Engineering a nanobody against a glutaredoxin family protein

The target is a glutaredoxin family protein from a Chloroflexota bacterium: MIRVRLMARPDCGLCDEALGALRRLSRRTSLDIERVDVTRDPDLLGRYLVRVPVLVVGGAELDAAGIDDAAIGRWLDEVAG

The starting nanobody, numbered sequentially and not by an antibody scheme, is: QVQLVETGGGLVQAGGSLRLSCVASGGPFSWLAIGWFRQAPGKERDFVAGIDNPGGSWYYQDSVKGRFTISRDNAKNTVYLQMNSLKPEDTAVYYCKAKIRIAADGFHVLQVWGRGTLVTVSS

The predicted pose of the binder on its target:
């Protein structure tokens, strides 16, 4: 089980694409996906607003705008291993 | 190559106003998100205000709400930060940061920082 936080905001098409990719990957890899609305926390807003979507596993981050399922999957394998 | 340049900083007395500009250059692209950040001496860079494009949502740090207004002029590739009722606590180097999509291929997304402009608010 890999716990993945998706840093996101409302009305974010790229964030929706990243969530879709994670859901597709969860068919093959056990994922616990949490979508986090960065606009509701001042520290998260400052860190992530311009960067979203960002995937976070433990201390590792991946800026996921415009990257495909395979790239996300490879990153998940690297950070979980 | 995309560059962001901030202008409009300077020295102003408390209660005064400044308008910062962030001008983007370096080829065709579209704005995906734009933010203003500031860094006071000895502190980390802190979020001030942001907008998305095309979503049009506006976000402000609580300490600047009602005093600062972010706006954009897409024809000029420029984002503004109107700063009213300035306080000494607003003294900082102000940076813009943008997430852009390169229009030529439609797929490449970049994040770019400006070099900063100094705002000093004297009491």
């Amino acid at each position: 089980m890999i716990r993945v936080r998706l840093m996101a905001r409302p009305d974010c098409g790229l964030c929706d694409e990243a969530l879709g990719a994670l859901r597709r990957l969860s068919r093959r890899t056990s994922l616990d996906i949490e979508r986090v609305d960065v606009t509701r926390d001042p520290d998260l807003l400052g860190r992530y607003l311009v960067r979203v979507p960002v995937l976070v596993v433990g201390g590792a981050e991946l800026d996921a705008a415009g990257i495909d399922d395979a790239a996300i999957g490879r990153w998940l394998d690297e950070v979980a291993g | 190559q995309v560059q962001l340049v901030e202008t409009g900083g300077g020295l102003v007395q408390a209660g005064g106003s400044l308008r910062l500009s962030c001008v983007a250059s370096g080829g065709p692209f579209s704005w995906l998100a734009i933010g203003w950040f500031r860094q006071a001496p000895g502190k980390e860079r802190d979020f001030v205000a942001g907008i998305d494009n095309p979503g049009g949502s506006w976000y402000y740090q609580d300490s600047v709400k009602g005093r600062f207004t972010i706006s954009r002029d897409n024809a000029k590739n420029t984002v503004y930060l109107q700063m009213n009722s300035l306080k000494p606590e607003d003294t900082a180097v102000y940076y813009c940061k943008a997430k852009i999509r390169i229009a030529a291929d439609g797929f490449h997304v970049l994040q770019v920082w400006g070099r900063g402009t100094l705002v000093t608010v004297s009491s």

Every structure and every gain, loss or neutral effect described here is a computational estimate, not a measurement.

The first design changes the binder's A to I at position 33, P to N at 54 and F to T at 107. Computed against its parent, the starting nanobody, it is strongly negative for binding. In the parent, A33 in CDR1 rests against target V50, while P54 in CDR2 and F107 in CDR3 make no lasting contact. The new design has no reliable bound structure, and the loss cannot be assigned to one change.

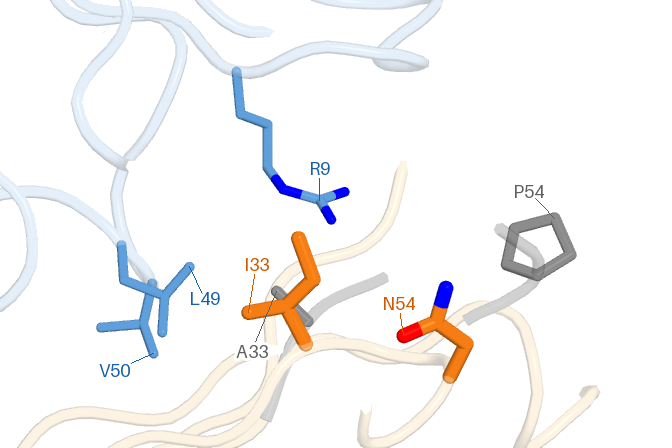
A to I at position 33 and P to N at 54 are shown with target R9, L49 and V50, with old side chains gray, new ones orange and target residues blue. The close-ups each come from a single predicted structure, whose polar contacts are dashed; only those that persist from model to model count as bonds in the text.

Changing A to G at position 33, Y to L at 59 and K to L at 97 is predicted to impair binding severely. The parent's Y59 in CDR2 lies across target T39, L45 and L49, and its A33 and K97 (CDR3) both meet target V50. Shrinking three contacting side chains may remove too much surface, though no dependable complex is available to check this.

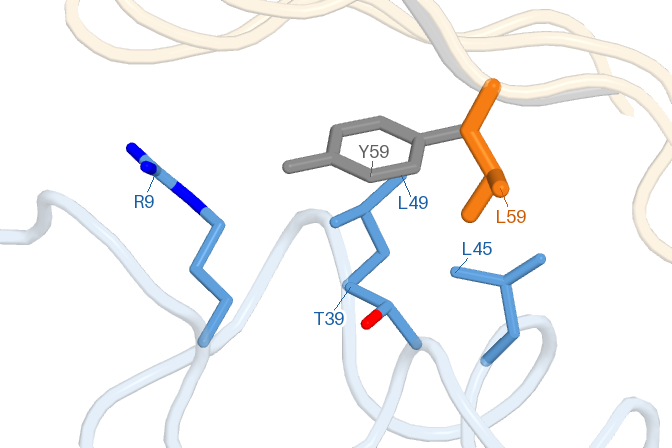
Y to L at position 59 is overlaid on the parent's pose beside target T39, L45 and L49.

Introducing G to W at position 35 and Q to W at 111 greatly decreases predicted affinity. G35 in CDR1 grazes target V50, while Q111 in CDR3 leans on target R51 and hydrogen bonds to target D63. With two tryptophans the binder cannot be placed with confidence, perhaps because one or both rings lack room.

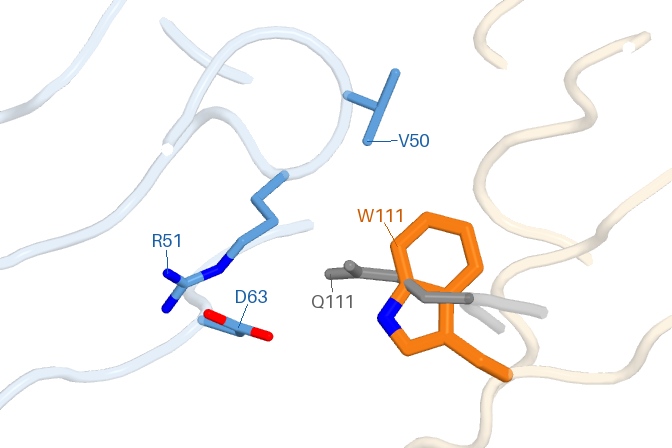
Q to W at position 111 appears with target V50, R51 and D63.

With A to I at position 33, A to L at 98 and R to M at 101, the binder is expected to bind as before. I33 keeps the contact with target V50 and also reaches target L49. In CDR3, A98 and R101 brush target V50 and L14, respectively, but their replacements make no steady contact. Small gains and losses may cancel, and the parent stays.

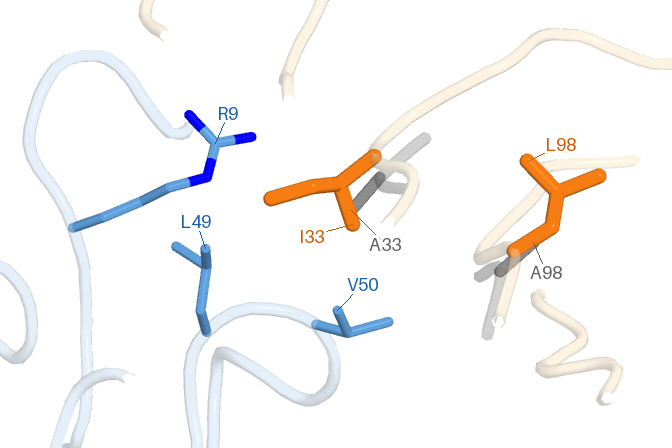
A to I at position 33 and A to L at 98 appear with target R9, L49 and V50.

The pairing of G to K at position 50 and A to N at 98 computes as strongly negative for binding. The parent's G50 in CDR2 just reaches target L49, as its A98 does target V50. No trustworthy pose results, possibly because charged or polar groups are costly to bury beside these hydrophobic residues.

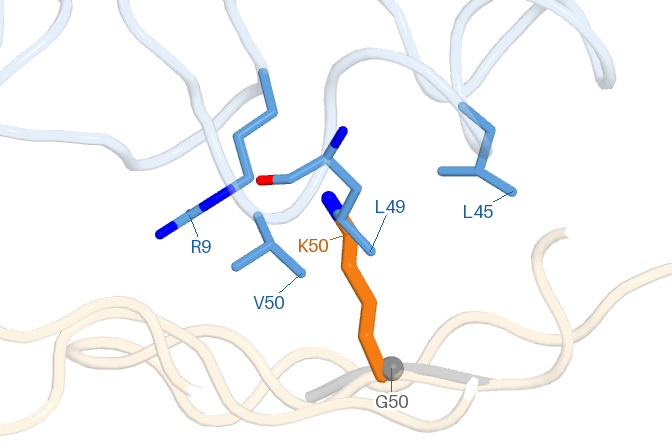
G to K at binder position 50 is overlaid on the parent's pose near target L45, L49 and V50.

Changing I to W at position 34 is predicted to impair binding. I34 in CDR1 only skims target V50, so lost contact hardly explains why the bound arrangement becomes uncertain. This side chain usually points into a nanobody's core, where tryptophan could disturb neighbouring interface residues.

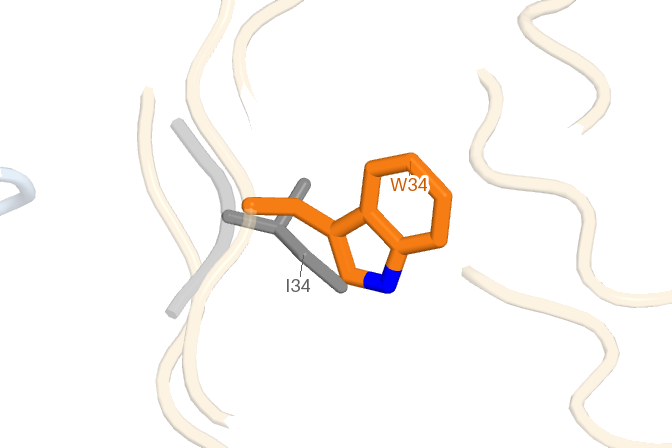
I to W at position 34 is shown, with no target residue near enough to draw.

Introducing I to N at position 102 and Q to L at 111 leaves predicted affinity about the same. Neither residue at 102, in CDR3, holds a contact. L111 gives up glutamine's contact with target R51 and hydrogen bond to target D63, and settles against target V50. The hydrophobic contact may repay the polar loss, but the parent is kept.

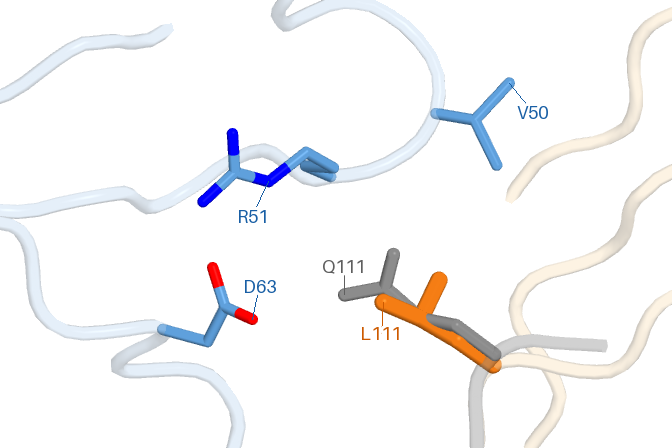
Q to L at position 111 appears with target V50, R51 and D63.

With only Y to K at position 59, the binder is expected to bind far less readily. Tyrosine covers target T39, L45 and L49, whereas lysine yields no convincing complex. Because this change stands alone, it suggests that this largely nonpolar helical patch suits a broad ring much better than a flexible, charged chain.

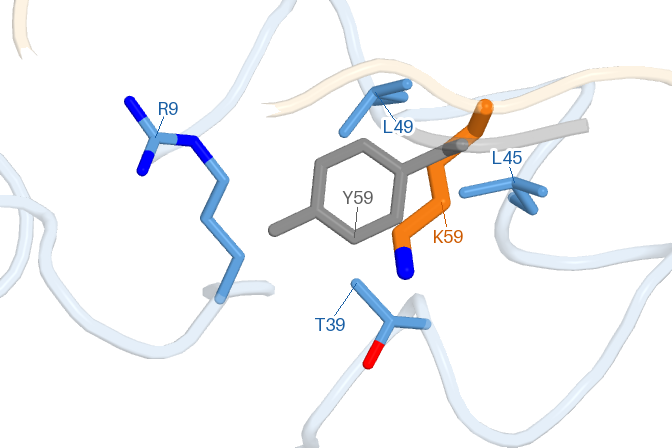
Y to K at position 59 appears with target T39, L45 and L49.

The next design combines I to F at position 34, K to L at 99 and Q to W at 111, and computes as strongly negative for binding. The parent's K99 in CDR3 hydrogen bonds to the backbone of target V50 and V52, which a leucine side chain cannot do. Bulky rings also replace I34, at the fringe of target V50, and Q111, the partner of target R51 and D63. Any of these could explain the lack of a reliable pose.

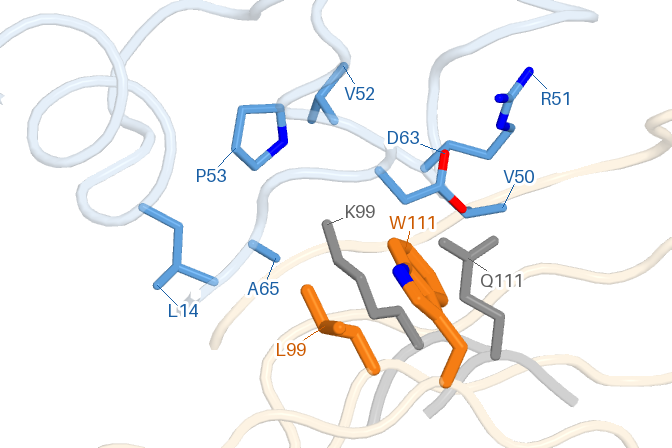
K to L at position 99 and Q to W at 111 appear with target V50, R51, V52 and D63.

Changing I to V at position 34 and R to Q at 101 is predicted to improve binding. V34 skims target V50 just as isoleucine does, and Q101 loses arginine's faint touch on target L14. The contacts do not explain the gain, and neither change can take sole credit. Both are carried forward in the new parent.

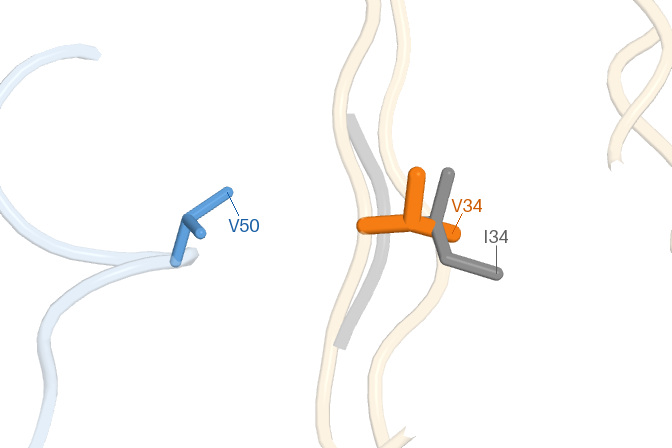
I to V at position 34 appears with target V50.

Introducing K to M at position 97 and V to L at 109 greatly decreases predicted affinity. In the parent's CDR3, K97 meets target V50 and V109 meets target A65. The replacements look mild, yet no secure pose remains. Either the lysine's charge or the valine's compact shape may matter, and both changes are dropped.

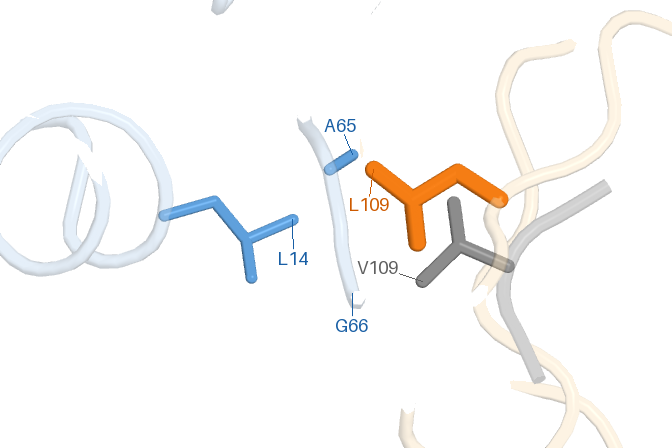
V to L at position 109 is overlaid on the parent's pose beside target L14, A65 and G66.

With G to R at position 50, N to A at 53 and Y to L at 59, the binder is expected to bind far less readily. In the parent's CDR2, G50 grazes target L49, N53 grazes target R9 and D11, and Y59 covers the helical patch. The new complex is too uncertain to interpret, but crowding at binder position 50 and loss of the ring would both fit earlier results.

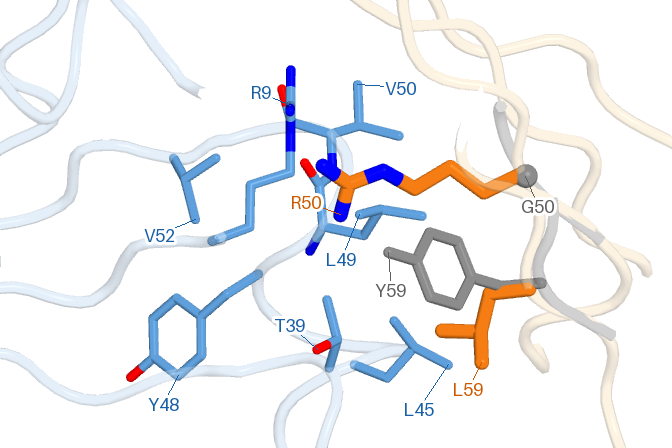
Y to L at position 59 and G to R at 50 are overlaid on the parent's pose near target T39, L45, L49 and V50.

The change W to L at position 31 computes as flat for binding. Neither side chain at this CDR1 position engages the target steadily. Elsewhere, framework F37 loses its contact with target V50 at no evident cost. The parent is retained.

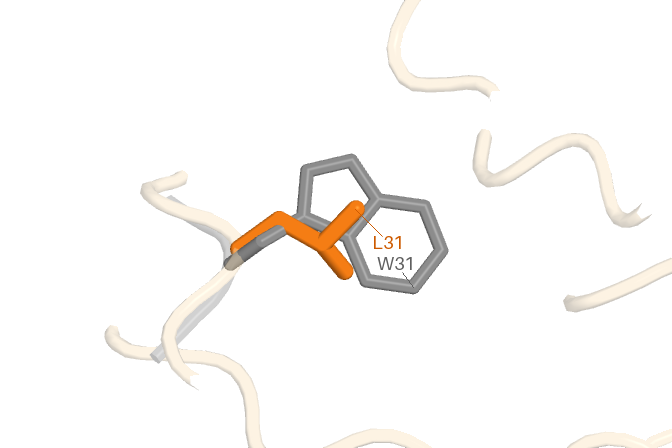
W to L at position 31 is shown, with no target residue near enough to draw.

Changing A to I at position 33, this time alone, is predicted to improve binding. Alanine reaches only target V50, whereas isoleucine touches target R9, L49 and V50, suggesting that the larger branched side chain fills spare space. The binder's K99 also gains contact with target R51 and a hydrogen bond to its backbone. The earlier designs containing I33 may have been held back by their other changes or their different parent. This design becomes the parent.

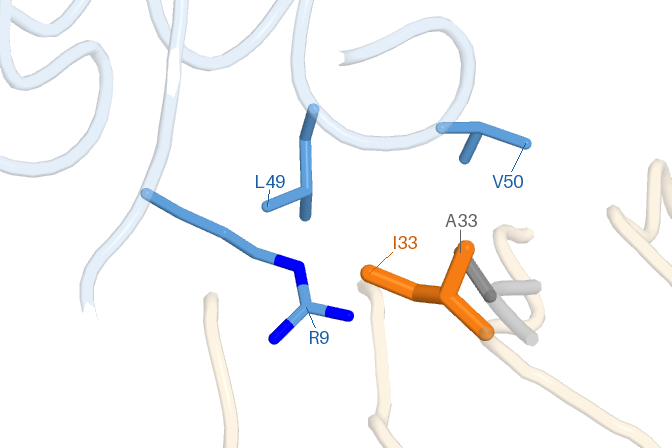
A to I at position 33 appears with target R9, L49 and V50.

Introducing F to T at position 107 leaves predicted affinity essentially unchanged. Both side chains only brush target G66, so the ring seems to contribute little. The parent stays.

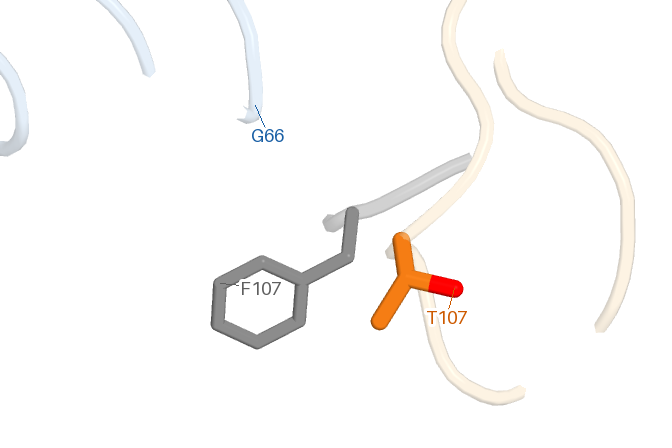
F to T at position 107 appears with target G66.

With W to A at position 58, F to T at 107 and Q to L at 111, the binder is expected to bind more readily. Position 58 in CDR2 has no lasting contact before or after, and T107 still brushes target G66. L111 again trades target R51 and D63 for target V50. Since T107 is neutral alone, L111 appears in an earlier neutral pair and A58 is never tested separately, the source of the gain is unresolved. All three are kept.

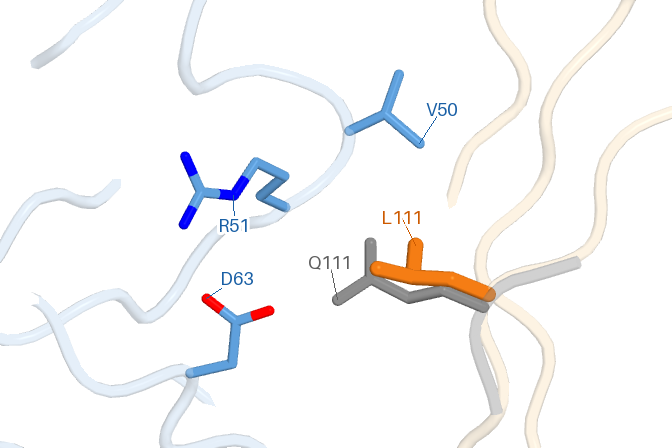
Q to L at position 111 appears with target V50, R51 and D63.

This design is the best overall, with a confidently modelled interface and far better predicted binding than the start. It carries I33, V34, A58, Q101, T107 and L111: QVQLVETGGGLVQAGGSLRLSCVASGGPFSWLIVGWFRQAPGKERDFVAGIDNPGGSAYYQDSVKGRFTISRDNAKNTVYLQMNSLKPEDTAVYYCKAKIQIAADGTHVLLVWGRGTLVTVSS

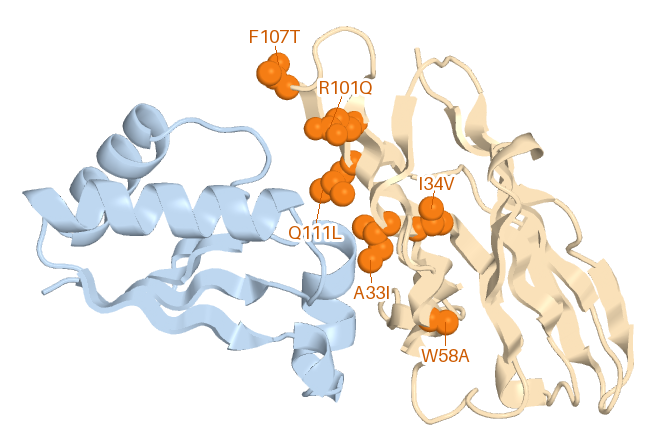
The whole final complex shows the target in pale blue and the binder in pale orange, with side chains that differ from the start as orange spheres.

The predictions favor a binder that surrounds target L49 and V50 with nonpolar surface. The binder's I33, F37, K97 and L111 gather around target V50, and isoleucine at 33 is the only change computed to help on its own. Aromatic rings cover the adjoining helical patch, with binder F47 on target L45, G46 and L49, and binder Y59 on target T39, L45 and L49. Around this center, binder D52 forms a salt bridge with target R9, binder K99 hydrogen bonds to the backbone of target R51 and V52, and the compact binder V109 fits against target L14 and A65. The binder's F37, F47 and D52 are never varied, so their value is inferred from contacts alone.

The predictions disfavor lysine in place of the ring at binder position 59 and tryptophan at 34. Less certainly, because the changes come in groups, they argue against tryptophan at binder positions 35 and 111, long charged side chains at 50, and replacing K97, K99 or V109. They favor a modest addition of hydrophobic bulk near target V50, with the aromatic contacts, the salt bridge and the lysine's reach to the target backbone preserved.